# Designing a minibinder against a DUF1033 family protein

The target is a DUF1033 family protein from Abyssicoccus albus. Its binding site combines an aromatic loop, flanked by acidic residues, with a helical patch bearing cysteines and further acidic side chains.

Target sequence: MGYQICIIKSDFEGWFLFDDWKDYIIHSTEVISDMDRFIDIYQSLYTQYSKCRNQIKIGEYDILSMSNPKEVTYCESCEEDLQIYYSFIILKDNDVCNSPVNLSGII

Starting binder, 75 residues: GPSEKYIIVAEKIADVIEKALKEGKSPESIQEILNSMLKDYGEKVTRVIKKLIAKLLQERGWSYKELAKILLKKN

A model of the two together, with the target as the first chain:
Amino acid sequence: MGYQICIIKSDFEGWFLFDDWKDYIIHSTEVISDMDRFIDIYQSLYTQYSKCRNQIKIGEYDILSMSNPKEVTYCESCEEDLQIYYSFIILKDNDVCNSPVNLSGII
Amino acid sequence: GPSEKYIIVAEKIADVIEKALKEGKSPESIQEILNSMLKDYGEKVTRVIKKLIAKLLQERGWSYKELAKILLKKN
């Protein structure tokens, strides 16, 4: 029994979980069965992605979402720039789930 | 950020959603109302408006967990 960490890059915070959210995955870990290894991997990814993103929040399912106000993408149909978010979504058996560990000490 | 025209639309819809929440309507019933009001927008614009609705209702004191049940999926 194990967990995966999926990172999405999108114009919405990951906890919205729009039904096409998997189309925005830019990185997905192997299945992680060892929780010490889960902590190390999560922390390493957090350190990597938070270097340039100072707007950080956790929402439903312990989904972490990070943004930088300068990282935007133009939406032609909206006729405006949309904020880019990087979100960490935790899966168990391909289903979104809460973190198996307390994230407060990692973040 | 989002254009003023979508903020105005989001404010009108937020008022309708908040009234339904105060009346005790189910998340499923409120989701149907939301989907009906947004049916003529494209997917990207719909997401922009939904995000604005969430922000407006959070500012009025509604929890994000409550709002996520209404705003998740089904166009």

All structures and outcomes described here are computed predictions, plausible but untested by experiment.

At the start, the binder's third helix spans the site. Its K44 and R47 form salt bridges with target D11 and D20 respectively, while its V45 and V48 rest against target C78 and L82. The fourth helix meets target W15 and F16. Each mutant is made from, and compared with, the best design so far, called the incumbent.

## K50→S and K65→L

What happens when two binder lysines become serine and leucine? Predicted binding is reduced. K50 in helix 3 only grazes target F18, as K65 in helix 4 does target E60, yet the mutant cannot be placed reliably on the target. Losing positive charge near an acidic site may matter, but neither change is isolated.

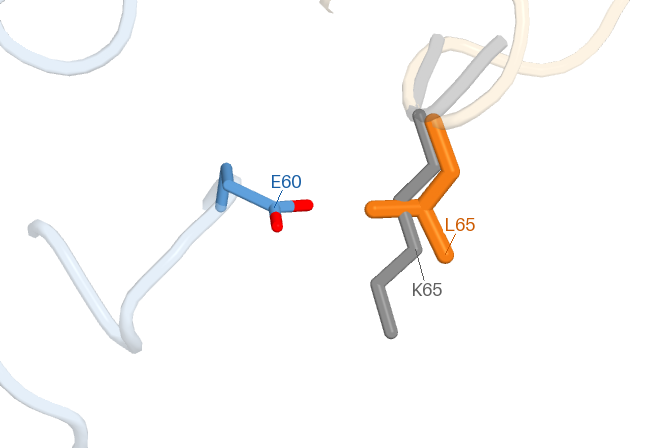
K65→L near target E60, with the mutant laid onto the incumbent's pose, the old side chain gray, the new one orange and the target's residues blue. Only one of the repeated predictions is pictured each time, with dashes for its possible hydrogen bonds; a bond that most other predictions lack is treated as absent in the text.

## V48→L and K65→I

How do leucine at binder position 48 and isoleucine at 65 fare? Predicted binding is essentially unchanged, so the starting design stays. L48 rests against target L82 as valine does, and I65 remains at the fringe of target E60. Binder A54 gains contact with target F16, without evident benefit.

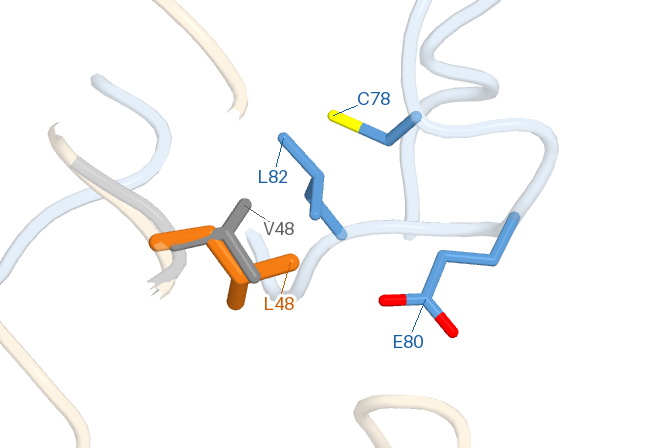
V48→L beside target C78, E80 and L82.

## R47→F

Can phenylalanine stand in for arginine in the binder's third helix? Predicted affinity decreases sharply. R47 lies against target F18 and pairs its charge with target D20, whereas the mutant has no dependable binding pose. A ring offers nonpolar surface but cannot form that salt bridge, a likely reason for the loss.

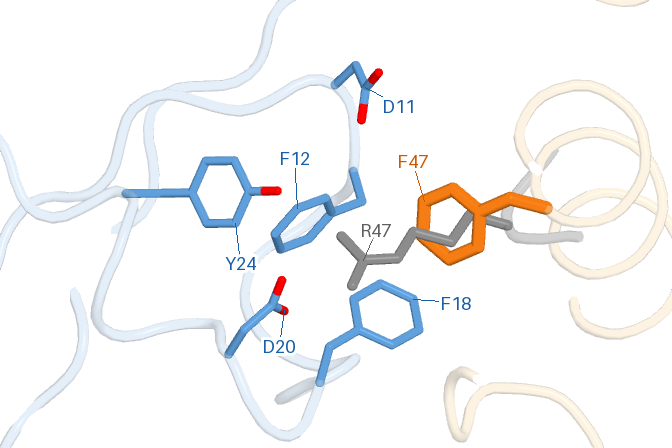
R47→F among target D11, F12, F18, D20 and Y24.

## R47→E and K51→H

What follows from glutamate at binder position 47 and histidine at 51? The mutant underperforms greatly in silico, and its placement is uncertain. Glutamate would put a negative charge near target D20. The other change removes K51, which hydrogen-bonds to the backbone of target D11 and leans on target F12 and F16. Repulsion is plausible, though either change could contribute.

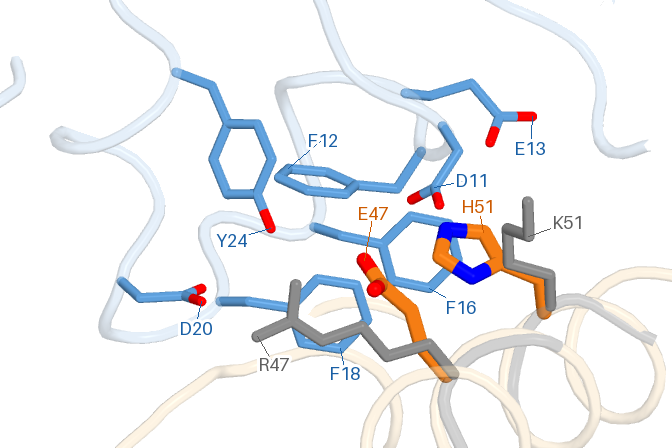
R47→E and K51→H laid onto the incumbent's pose, near target D11, F12, F16, F18 and D20.

## R47→Y

Does tyrosine suit binder position 47? It is predicted to destabilize the complex severely. No trustworthy pose replaces the one in which arginine engages target F18 and D20. Tyrosine's hydroxyl can donate a hydrogen bond, but apparently that is no substitute for a positive charge on a long, flexible chain.

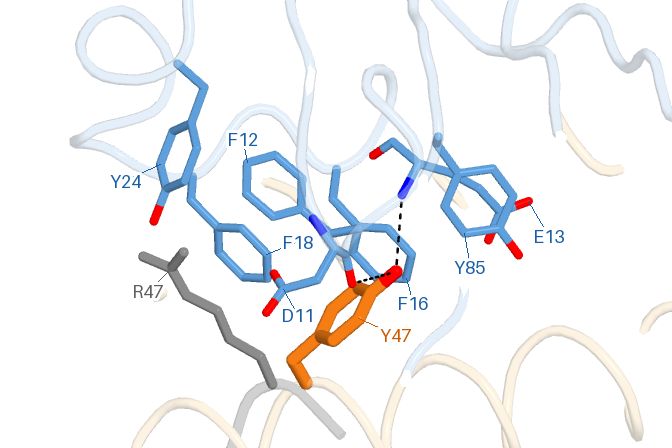
R47→Y with target F12, F16, F18, Y24 and Y85.

## K73→Y

What does tyrosine do in the loop after the binder's fourth helix? The modelled interface deteriorates. K73 only brushes target D19, while Y73 settles against target F18. The new aromatic contact may not repay the loss of a positive charge near an aspartate, so added packing is no guarantee of progress.

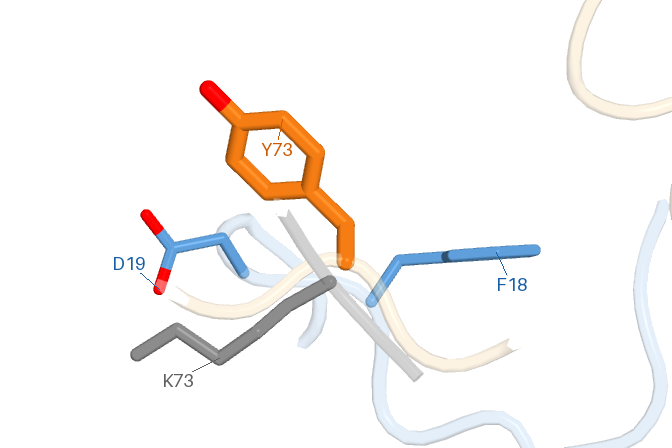
K73→Y beside target F18 and D19.

## R47→H

How does histidine compare with arginine at binder position 47? Predicted binding is reduced, and the starting design remains the incumbent. Shorter and mostly neutral, histidine probably cannot reproduce the salt bridge to target D20. With the pose unresolved, contacts cannot explain why it costs less than phenylalanine or tyrosine.

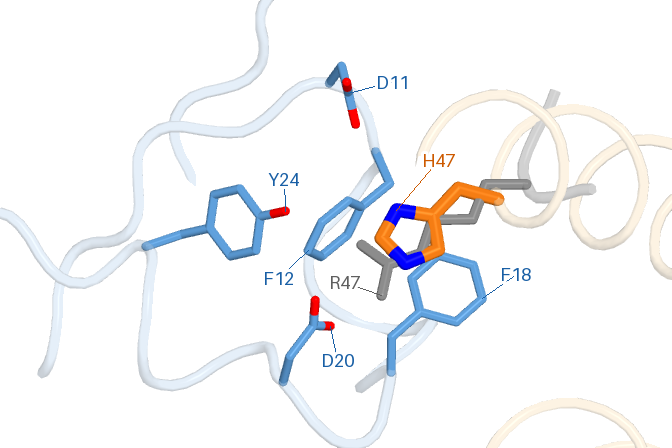
R47→H among target D11, F12, F18, D20 and Y24.

## Y6→H and V45→P

What comes of histidine in the binder's first helix and proline early in its third? Predicted affinity increases, and this mutant becomes the incumbent. Where Y6 only skims target S77 and C78, H6 sits against C78 and hydrogen-bonds to target E80. P45 keeps valine's contact with target C78 and adds S77.

Proline is often tolerated in a helix's first turn, and the smaller histidine ring may fit this patch more closely. Both changes gain contacts, so neither can take sole credit.

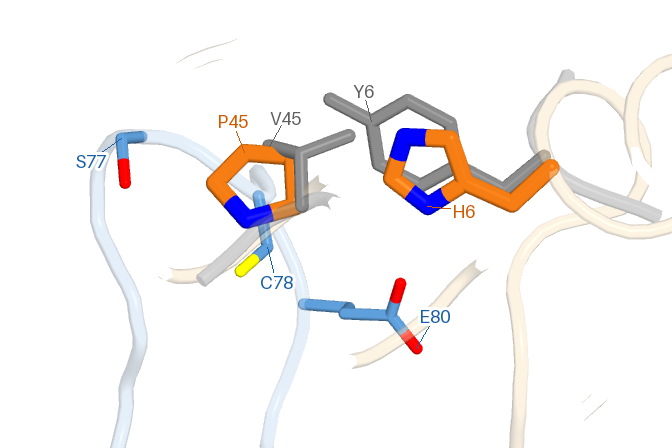
Y6→H and V45→P with target S77, C78 and E80.

## K51→E and L71→I

What if the charge at binder position 51 is reversed while L71 becomes isoleucine? The mutant performs about level in silico and is not kept. E51 lacks lysine's hydrogen bond to the backbone of target D11 but still lies against target F12, F16 and F18. In helix 4, I71 loses a marginal touch on target F18. Packing may therefore matter more than charge at position 51.

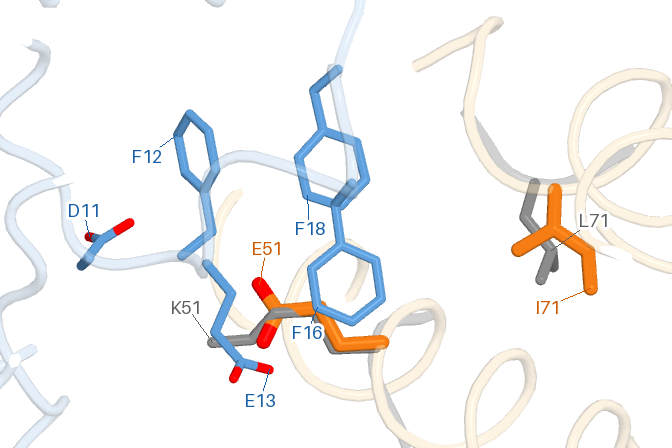
K51→E and L71→I near target D11, F12, F16 and F18.

## Y64→D

How does the binder respond to aspartate in its fourth helix? Predicted affinity decreases. In the incumbent, Y64 hydrogen-bonds to the backbone of target W15 and rests on target E60, whereas D64 merely grazes target K57 and G59. Binder L72 shifts from target F18 to W15, binder K51 also leaves F18, and binder R47 loses a hydrogen bond to target Y24. A short acid seems a poor replacement for a ring beside a glutamate.

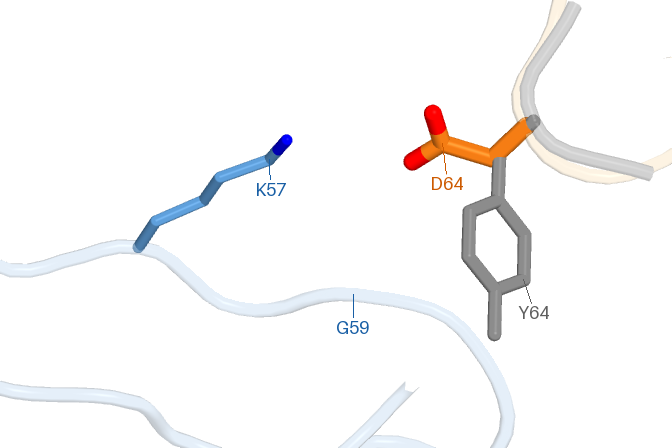
Y64→D near target K57 and G59, with the incumbent laid onto the mutant's pose.

## Y64→W and K74→M

Do tryptophan at binder position 64 and methionine at 74 make a difference? Predicted binding is about the same, and the incumbent stays. W64 gives up tyrosine's hydrogen bond but lies against target W15, F16 and E60. In the binder's tail, M74 loses the backbone hydrogen bond that K74 makes to target D19.

Elsewhere, binder A54 gains target F16, while binder R47 and K51 lose target Y24 and F18 respectively. These gains and losses may cancel.

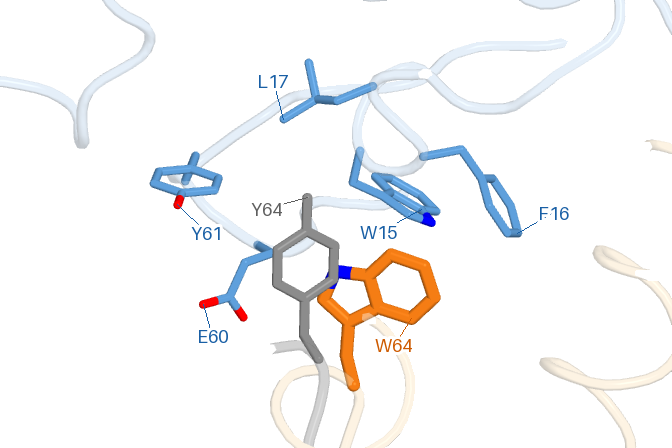
Y64→W among target W15, F16, L17, E60 and Y61.

## Y64→P

What is the effect of proline at binder position 64? This change is predicted to destabilize the complex. P64 hardly reaches target E60 and makes no hydrogen bond to target W15. Together with the aspartate and tryptophan mutants, this suggests that the position needs a large aromatic side chain.

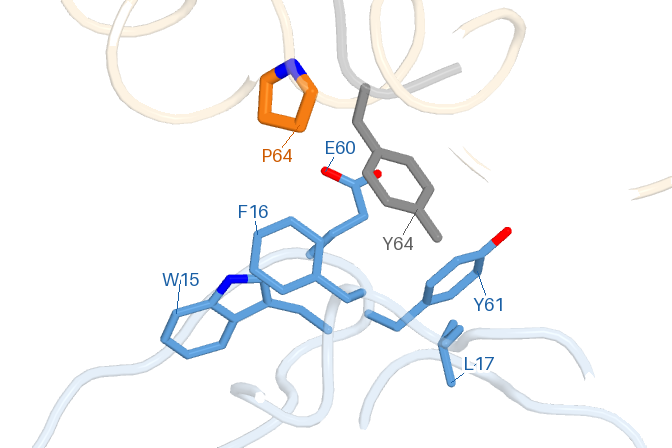
Y64→P with target W15, F16, L17, E60 and Y61.

## A54→M

What happens when an alanine in the binder's third helix becomes methionine? The modelled interface improves, and the change is carried forward. A54 scarcely reaches target F16, while M54 rests against the ring. The longer, flexible side chain probably buries more nonpolar surface, enough to outweigh the loss of binder R47's hydrogen bond to target Y24.

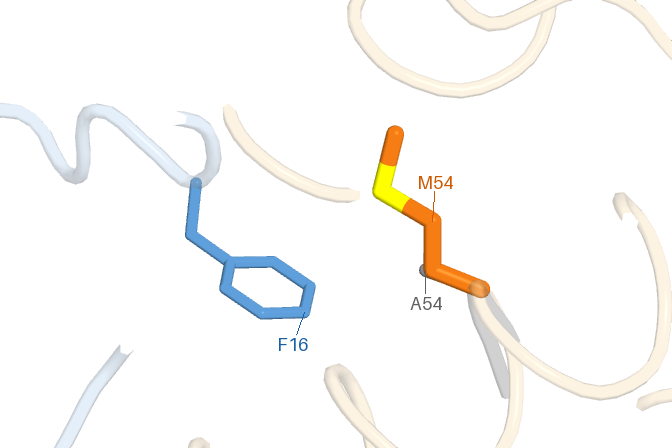
A54→M beside target F16.

## K51→V

How does valine fare at binder position 51? The mutant outperforms the incumbent in silico and replaces it. V51 keeps contact with target F16 and F18, while giving up target F12 and the hydrogen bond to the backbone of target D11.

Its neighbours gain: binder R47 recovers its hydrogen bond to target Y24, binder K50 meets target F18, and binder K55 forms a salt bridge with target E13. A compact nonpolar residue may let helix 3 settle better on the aromatic loop than lysine or glutamate does.

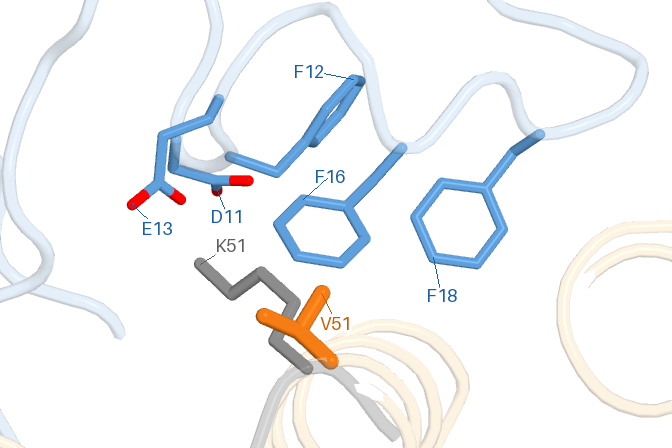
K51→V among target D11, F12, E13, F16 and F18.

## K44→R and L71→Y

What do arginine at binder position 44 and tyrosine at 71 bring? Predicted binding is greatly reduced, so both are dropped. Like lysine, R44 pairs with target D11 and touches target C75, and Y71 stays as marginal to target F18 as leucine. Binder K50 loses target F18 and binder Y64 loses target Y61, but these shifts do not clearly explain so large a fall or identify the change responsible.

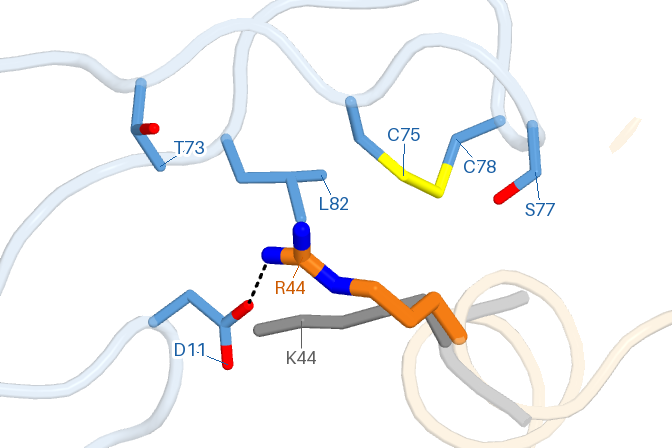
K44→R with target D11, C75, C78 and L82.

## P2→A

Does alanine in place of proline matter near the binder's N terminus? Predicted affinity holds roughly steady, and the change is not kept. Either loop residue makes only glancing contact with target E80. Binder K44 gains contact with target C78 and L82, with no clear effect on the outcome.

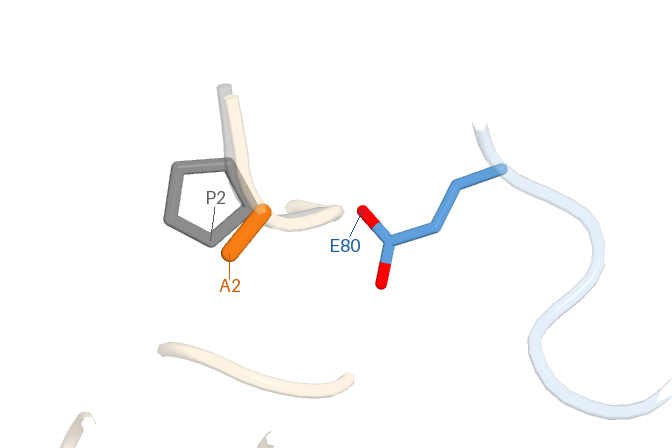
P2→A beside target E80.

## The design with Y6→H, V45→P, K51→V and A54→M

The best design overall is the incumbent established by K51→V. It far outperforms the starting binder in silico, and its interface is predicted with confidence.

Final sequence: GPSEKHIIVAEKIADVIEKALKEGKSPESIQEILNSMLKDYGEKPTRVIKVLIMKLLQERGWSYKELAKILLKKN

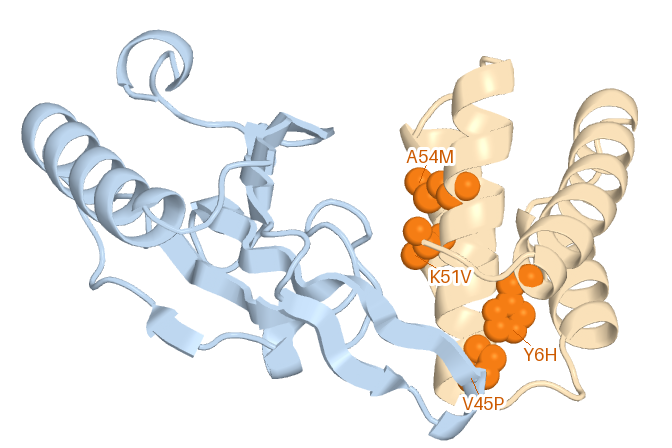
The whole final complex, with the target pale blue, the binder pale orange and the side chains that differ from the start as orange spheres.

## What this target wants from a binder

The predictions favor nonpolar packing on target F12, F16 and F18, bordered by positive charges. Binder R47 is the clearest requirement: it combines that packing with a salt bridge to target D20, and every replacement tried underperforms. Compact V51 and longer, nonpolar M54 suit the aromatic loop, which binder L72 also covers. Position 64 appears to need a large aromatic residue that reaches target W15 and E60.

At the target's helical patch, the predictions favor binder H6 and P45 as a pair, with an aliphatic residue at 48 against target L82. Binder K5, K44 and K55 pair with target E79, D11 and E13 respectively, though none is tested alone.

The computed results argue against replacing binder R47, putting aspartate or proline at 64, or putting tyrosine at 73. They also disfavor K50→S with K65→L and, strongly, K44→R with L71→Y, even though the latter pair preserves its own local contacts.